The target is a phosphopantetheine-binding protein from Actinomycetes, or possibly one domain of it: MCSGNSTPAAELRRSRRTLLKTERTVMISDSVRAIWCRELQRDDISIDEDFFALGGQSVIMVRIQGAFMEELGVEVPMDQLFLNPTVASISAYIESLGAVTQ

The starting binder is a nanobody, numbered sequentially along its chain: QVQLVESGGGPVEAGGSLRLSCAASGRTSDILAMAWFRQAPGKEREFLSVLRRGREATSIADSVKGRFTMSRDPAKITVYLQMNGLKPEDTAVYYCAALGLSDGWDFPLPESYGDWGQGTQVTVSS

In silico complex, binder last:
Amino acid sequence: MCSGNSTPAAELRRSRRTLLKTERTVMISDSVRAIWCRELQRDDISIDEDFFALGGQSVIMVRIQGAFMEELGVEVPMDQLFLNPTVASISAYIESLGAVTQ
Amino acid sequence: QVQLVESGGGPVEAGGSLRLSCAASGRTSDILAMAWFRQAPGKEREFLSVLRRGREATSIADSVKGRFTMSRDPAKITVYLQMNGLKPEDTAVYYCAALGLSDGWDFPLPESYGDWGQGTQVTVSS
Repeated sequence: MCSGNSTPAAELRRSRRTLLKTERTVMISDSVRAIWCRELQRDDISIDEDFFALGGQSVIMVRIQGAFMEELGVEVPMDQLFLNPTVASISAYIESLGAVTQ
Repeated sequence: QVQLVESGGGPVEAGGSLRLSCAASGRTSDILAMAWFRQAPGKEREFLSVLRRGREATSIADSVKGRFTMSRDPAKITVYLQMNGLKPEDTAVYYCAALGLSDGWDFPLPESYGDWGQGTQVTVSS
């Protein structure tokens, strides 16, 4: 799901367990997907869809790289963006960088 | 600073087969994708196939699907184009191309490729 559209929270029950799960940090892949949707001008992108099949080009990937730095604080090299051309694969790459610092 | 050299072209009878090779040298670590194009006289370059670094599967143009296959020698920076069931319409100069980080990434567009071989002629007689 790419859009910033809010899902009504009507089906969410207020419980400590549910509230804590809902308040957990946004997954890296959710943030990556949102950036991709915005920059590729798409409403919905599956995490396994290939950047180039979605009409991606190098100019768009440069904008994505910039957005990763600005919004996620992560500098991702352009060759890694090319080699990891799905939301799933580039998110895994980004997560691996954090695992090294732990 | 990548050099590409195609080989394996020549005359062939309709229905025949050829295998083209493209050997890359120079700064080959900069190559992110290699592709085959062809250009018949008086026509624009036509995309045939591309192989992206890190992927085993190739993308191939519908016009040659089922007849042409692109492959790579993992021990060398060499790509191949196997051409089967050749037709007179396949007569063209066949080009190898490479792209890297500073190039465009629209794989079917010849303009995306920064490095080109000089081409090898394929002539299919009826």

Every structure and outcome here comes from computational prediction, and none has been confirmed by experiment.

Q: The binder's Arg52, in CDR2, forms a salt bridge with target Asp50 and lies against target Phe52 and Phe82. What does R52Y do?

A: The modelled interaction gets much weaker, and no reliable pose emerges. Tyrosine cannot replace the positive charge, so the missing salt bridge is a likely cause. Arg52 stays.

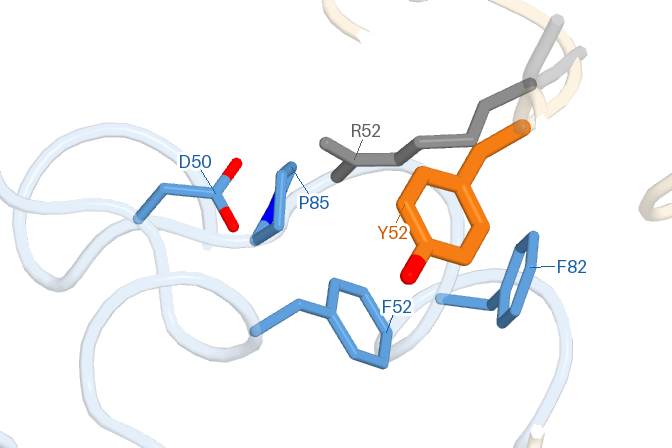
R52Y with target Asp50, Phe52, Phe82 and Pro85, showing the old side chain in gray, the new in orange and target residues in blue. Dashes in these pictures mark polar contacts in a single prediction; the text goes by what most predictions agree on, which may be fewer bonds.

Q: Leu32, in the binder's CDR1, touches target Phe82. What follows from L32V?

A: The substitution is predicted to be deleterious and is dropped. The binder's placement is uncertain, but the shorter valine may reach the aromatic ring less well.

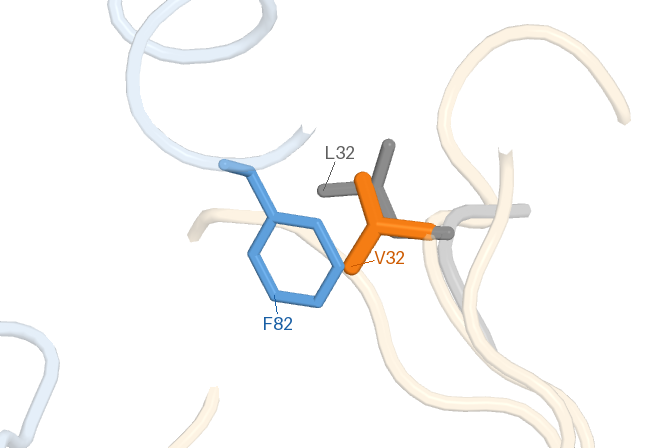
L32V beside target Phe82.

Q: Binder Arg53 meets target Leu83, while in CDR3 Leu101 meets target Met78 and Asp79, and Phe107 meets target Phe52 and Phe82. How does R53H+L101F+F107W fare?

A: It is predicted to be severely damaging and is discarded. The new rings might crowd the interface, though with no dependable pose and simultaneous changes, none can be singled out.

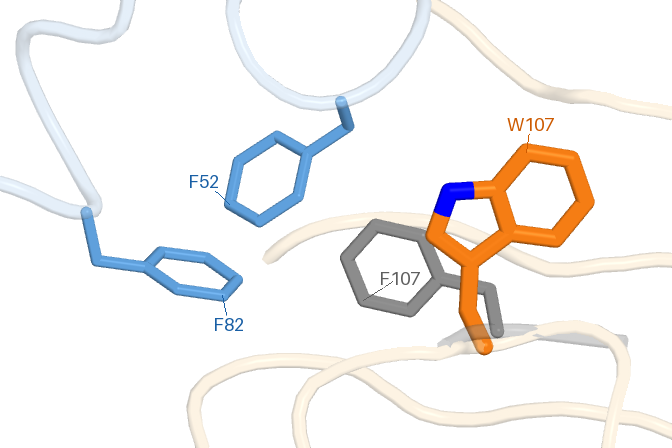
F107W laid onto the earlier design's pose, with target Phe52 and Phe82.

Q: Binder Gly104 grazes target Ser58, Asp106 rests against target Gln57, and Phe107 against target Phe52 and Phe82. What about G104F+D106E+F107V?

A: The modelled interaction gets weaker, so the starting sequence remains the working design. No trustworthy pose shows why. Putting a bulky ring in place of a flexible glycine may disturb CDR3, but this step does not isolate that effect.

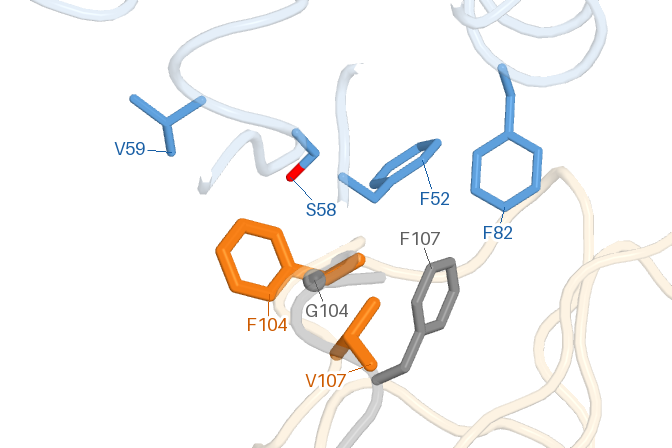
G104F and F107V with target Phe52, Ser58, Val59 and Phe82.

Q: The binder's Trp105 sits among target Phe52, Ser58, Met61, Met78 and Phe82. What happens with W105M?

A: A much weaker modelled interaction results, and the binder cannot be placed with confidence. Methionine is hydrophobic too, but its slender chain probably cannot fill this largely nonpolar site as the broad indole does. Trp105 is retained.

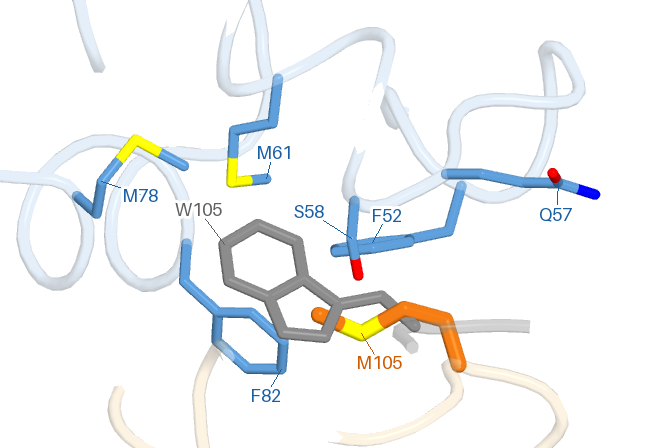
W105M among target Phe52, Gln57, Ser58, Met61, Met78 and Phe82.

Q: Back in CDR1, where Leu32 touches target Phe82, what does L32Y do?

A: It is predicted to be highly beneficial and enters the working design. Tyr32 keeps the contact with target Phe82 and extends to Asp79 and Leu83, while binder Leu101 now reaches Phe82 too. Together with the valine result, this suggests that a long aromatic side chain covers more of this target helix.

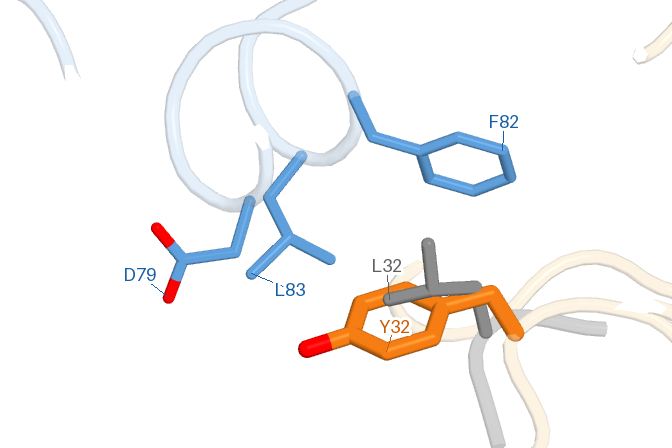
L32Y with target Asp79, Phe82 and Leu83.

Q: Binder Phe107 leans on target Phe52 and Phe82. What is the effect of F107V alone?

A: The change is predicted to be neutral and is not carried forward. Valine still touches both rings, but the pose shifts. Binder Tyr32 gains a hydrogen bond to target Asp79, binder Arg52 gains one to the backbone of target Phe82, and binder Ala33 also meets that residue. Meanwhile, binder Arg52 leaves target Phe52, Arg53 leaves target Leu83, and Arg55 loses its salt bridge to target Asp50. These gains and losses may roughly cancel.

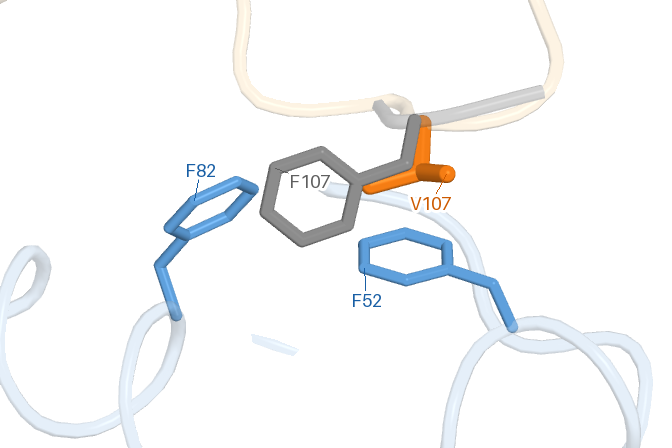
F107V with target Phe52 and Phe82, the old binder laid onto the new pose.

Q: Binder Asp103 makes a backbone hydrogen bond to target Ser58, Asp106 touches target Gln57, and Phe107 touches target Phe52 and Phe82. What comes of D103G+D106Q+F107E?

A: This step is predicted to be strongly deleterious, gives no convincing pose and is set aside. Placing a glutamate's charge against aromatic rings could be costly, although the other substitutions may contribute.

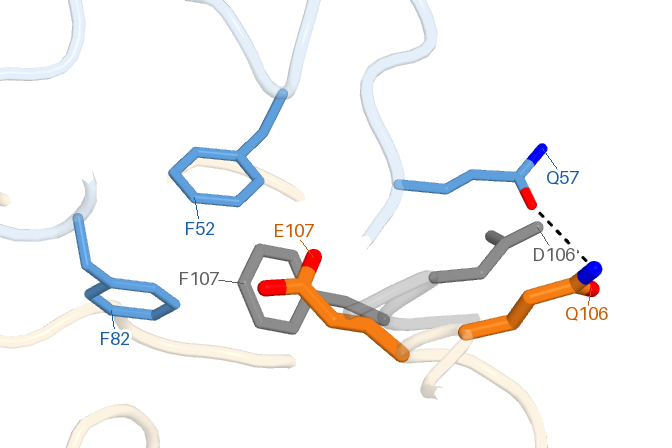
F107E and D106Q with target Phe52, Gln57 and Phe82.

Q: F107Y adds a hydroxyl to the binder ring that meets target Phe52 and Phe82. How does the design respond?

A: The modelled interaction gets weaker, and Phe107 stays. Tyrosine holds on to target Phe52 but loses Phe82, perhaps because its polar tip fits poorly there.

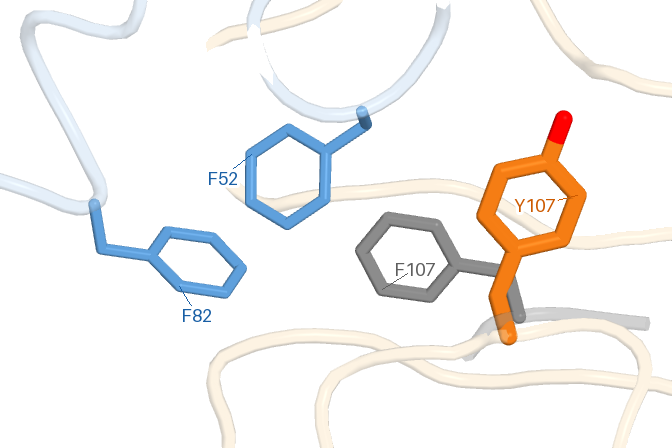
F107Y beside target Phe52 and Phe82.

Q: Binder Leu101 contacts target Met78, Asp79 and Phe82, the backbone of Gly104 now hydrogen-bonds with target Ser58, and Phe107 contacts target Phe52 and Phe82. What does L101P+G104M+F107I bring?

A: The combination is predicted to be very damaging and is rejected. The pose is unresolved, but adding proline and removing glycine both restrict the backbone, which may distort CDR3.

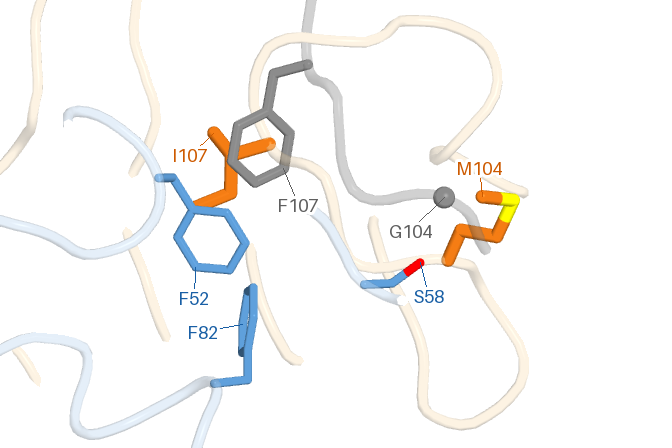
F107I and G104M with target Phe52, Ser58 and Phe82.

Q: Binder Asp106 lies against target Gln57. What does D106Q do by itself?

A: The modelled interaction gets stronger, and Gln106 joins the working design. It touches the same target residue, so the contacts do not explain the gain. A longer, neutral amide may simply suit this spot better. The earlier combination containing D106Q gave no sign of this benefit.

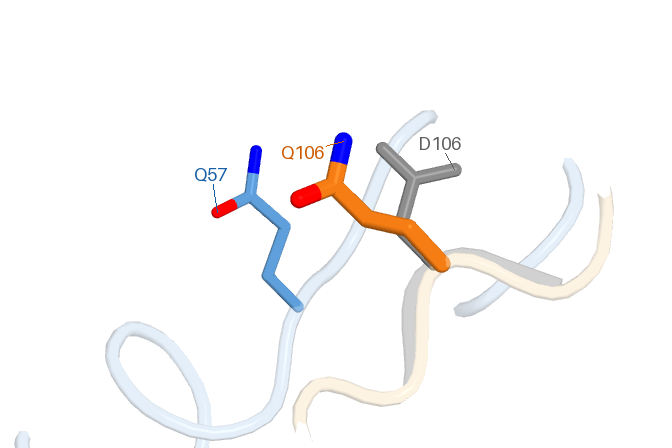
D106Q beside target Gln57.

Q: Binder Thr58, in CDR2, and Pro108, in CDR3, make no consistent target contact, whereas Phe107 meets target Phe52 and Phe82. How does T58A+F107L+P108D turn out?

A: It is predicted to be advantageous, and all three substitutions are kept. Leu107 touches only target Phe52, binder Leu99 now meets target Phe82, and Ala58 and Asp108 still lack steady contacts. The loop may have settled differently around the target's rings, but no single substitution can take the credit.

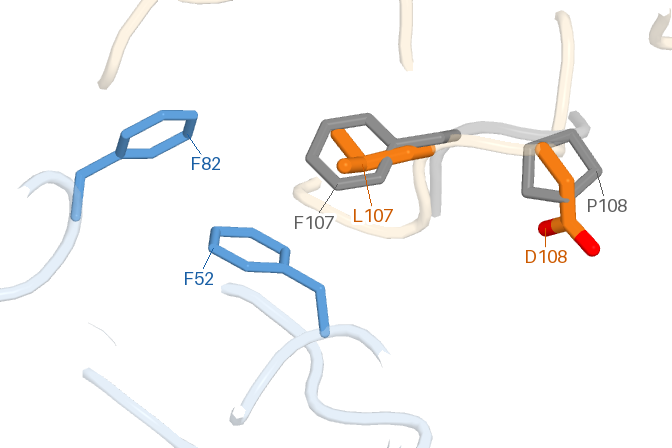
F107L and P108D with target Phe52 and Phe82.

Q: Binder Tyr32 spans target Asp79, Phe82 and Leu83. What happens with Y32V?

A: The modelled interaction gets far weaker, so Tyr32 remains. Valine reaches only target Phe82, and binder Leu101 loses target Met78. A new hydrogen bond from binder Gln106 to target Gln57 apparently cannot make up for the reduced coverage of the helix.

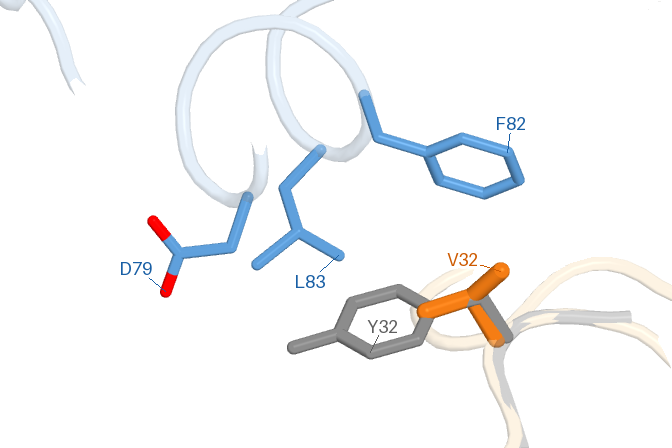
Y32V with target Asp79, Phe82 and Leu83.

Q: With binder Tyr32 on that same helix, Gly104 just brushing target Ser58, and Leu107 against target Phe52, what does Y32M+G104Y+L107W do?

A: It is predicted to be highly deleterious and is not adopted. No clear pose is available. Losing the ring at binder position 32 and crowding CDR3 are both plausible causes.

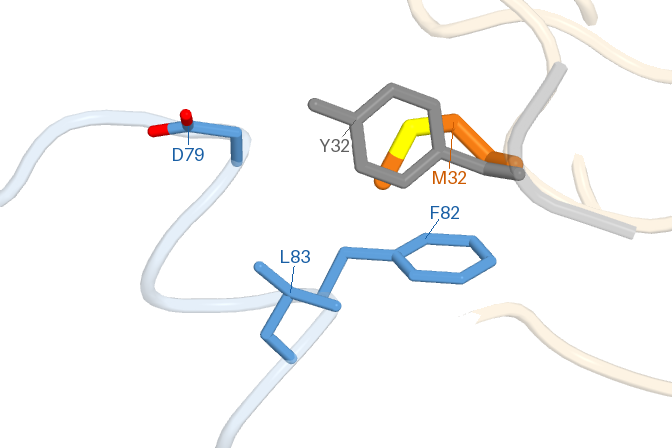
Y32M with target Asp79, Phe82 and Leu83.

Q: Binder Arg52 pairs with target Asp50 and touches target Phe52 and Phe82, Gly104 skims target Ser58, and Gln106 meets target Gln57. What about R52N+G104S+Q106L?

A: The modelled interaction becomes much weaker, with no reliable placement, and the working design stands. As with R52Y, loss of the salt bridge is a reasonable suspect, though here it is not isolated.

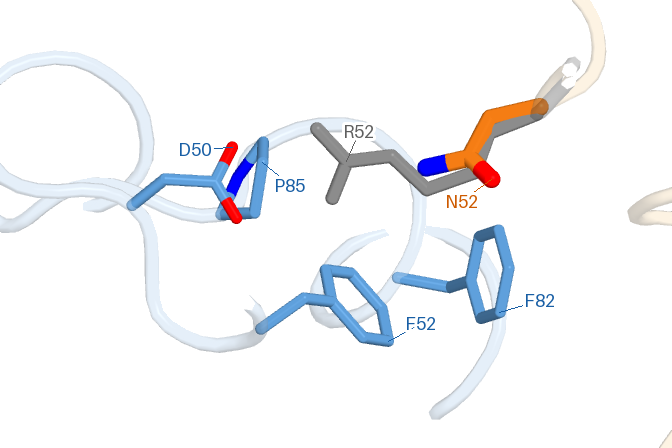
R52N laid onto the earlier design's pose, with target Asp50, Phe52, Phe82 and Pro85.

Q: Binder Asp103 hydrogen-bonds through its backbone to target Ser58. What follows from D103Q?

A: It is predicted to be tolerated, with no clear gain, so Asp103 stays. Gln103 has no lasting target contact, but the backbone of binder Trp105 picks up hydrogen bonds to target Ser58. Binder Leu101 and Trp105 both lose target Met78. The loop seems to trade one set of contacts for a comparable one.

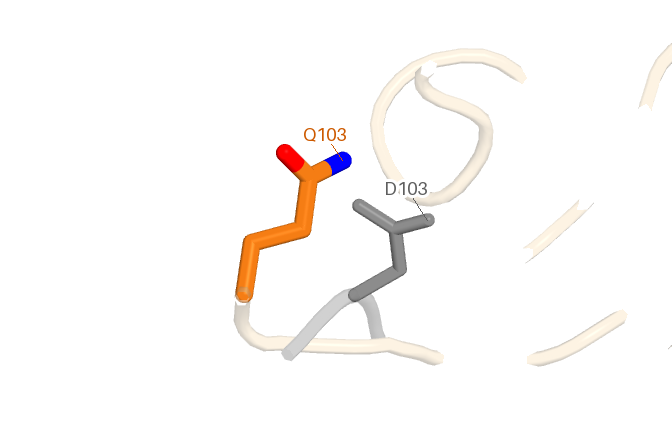
D103Q, with no target residue near enough to be drawn.

The best design carries L32Y+T58A+D106Q+F107L+P108D. Its interface is confidently predicted, and its modelled interaction is much stronger than that of the starting nanobody.

Its sequence is: QVQLVESGGGPVEAGGSLRLSCAASGRTSDIYAMAWFRQAPGKEREFLSVLRRGREAASIADSVKGRFTMSRDPAKITVYLQMNGLKPEDTAVYYCAALGLSDGWQLDLPESYGDWGQGTQVTVSS

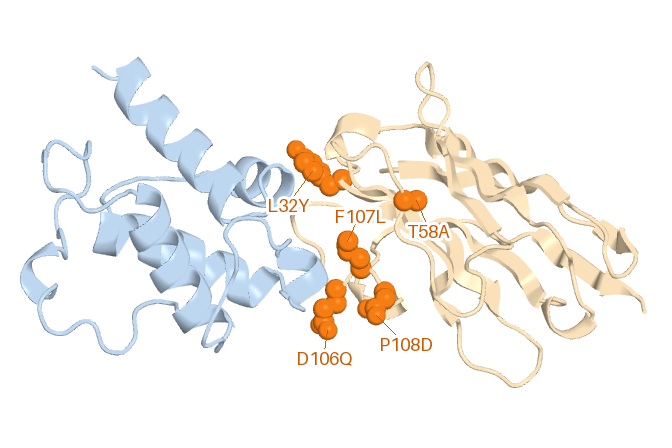
The final complex, with the target in pale blue, the binder in pale orange and side chains that differ from the start as orange spheres.

The predictions favor a binder that covers the target's hydrophobic surface around Phe52, Met78 and Phe82. On the binder, that means tryptophan at 105, tyrosine at 32 to span target Asp79, Phe82 and Leu83, and arginine at 52 to pair with target Asp50. Binder Arg53, Arg55, Leu99 and Leu101 add contacts, though their individual worth is untested. Beside target Gln57, glutamine is preferred to aspartate at binder position 106. Position 107 accepts phenylalanine or valine, and leucine in the company of T58A and P108D.

The predictions disfavor valine at binder position 32, tyrosine at 52 or 107, and methionine at 105. Replacing Gly104 or Leu101, or putting glutamate, isoleucine or tryptophan at 107, also calls for caution, although that evidence comes only from combined substitutions.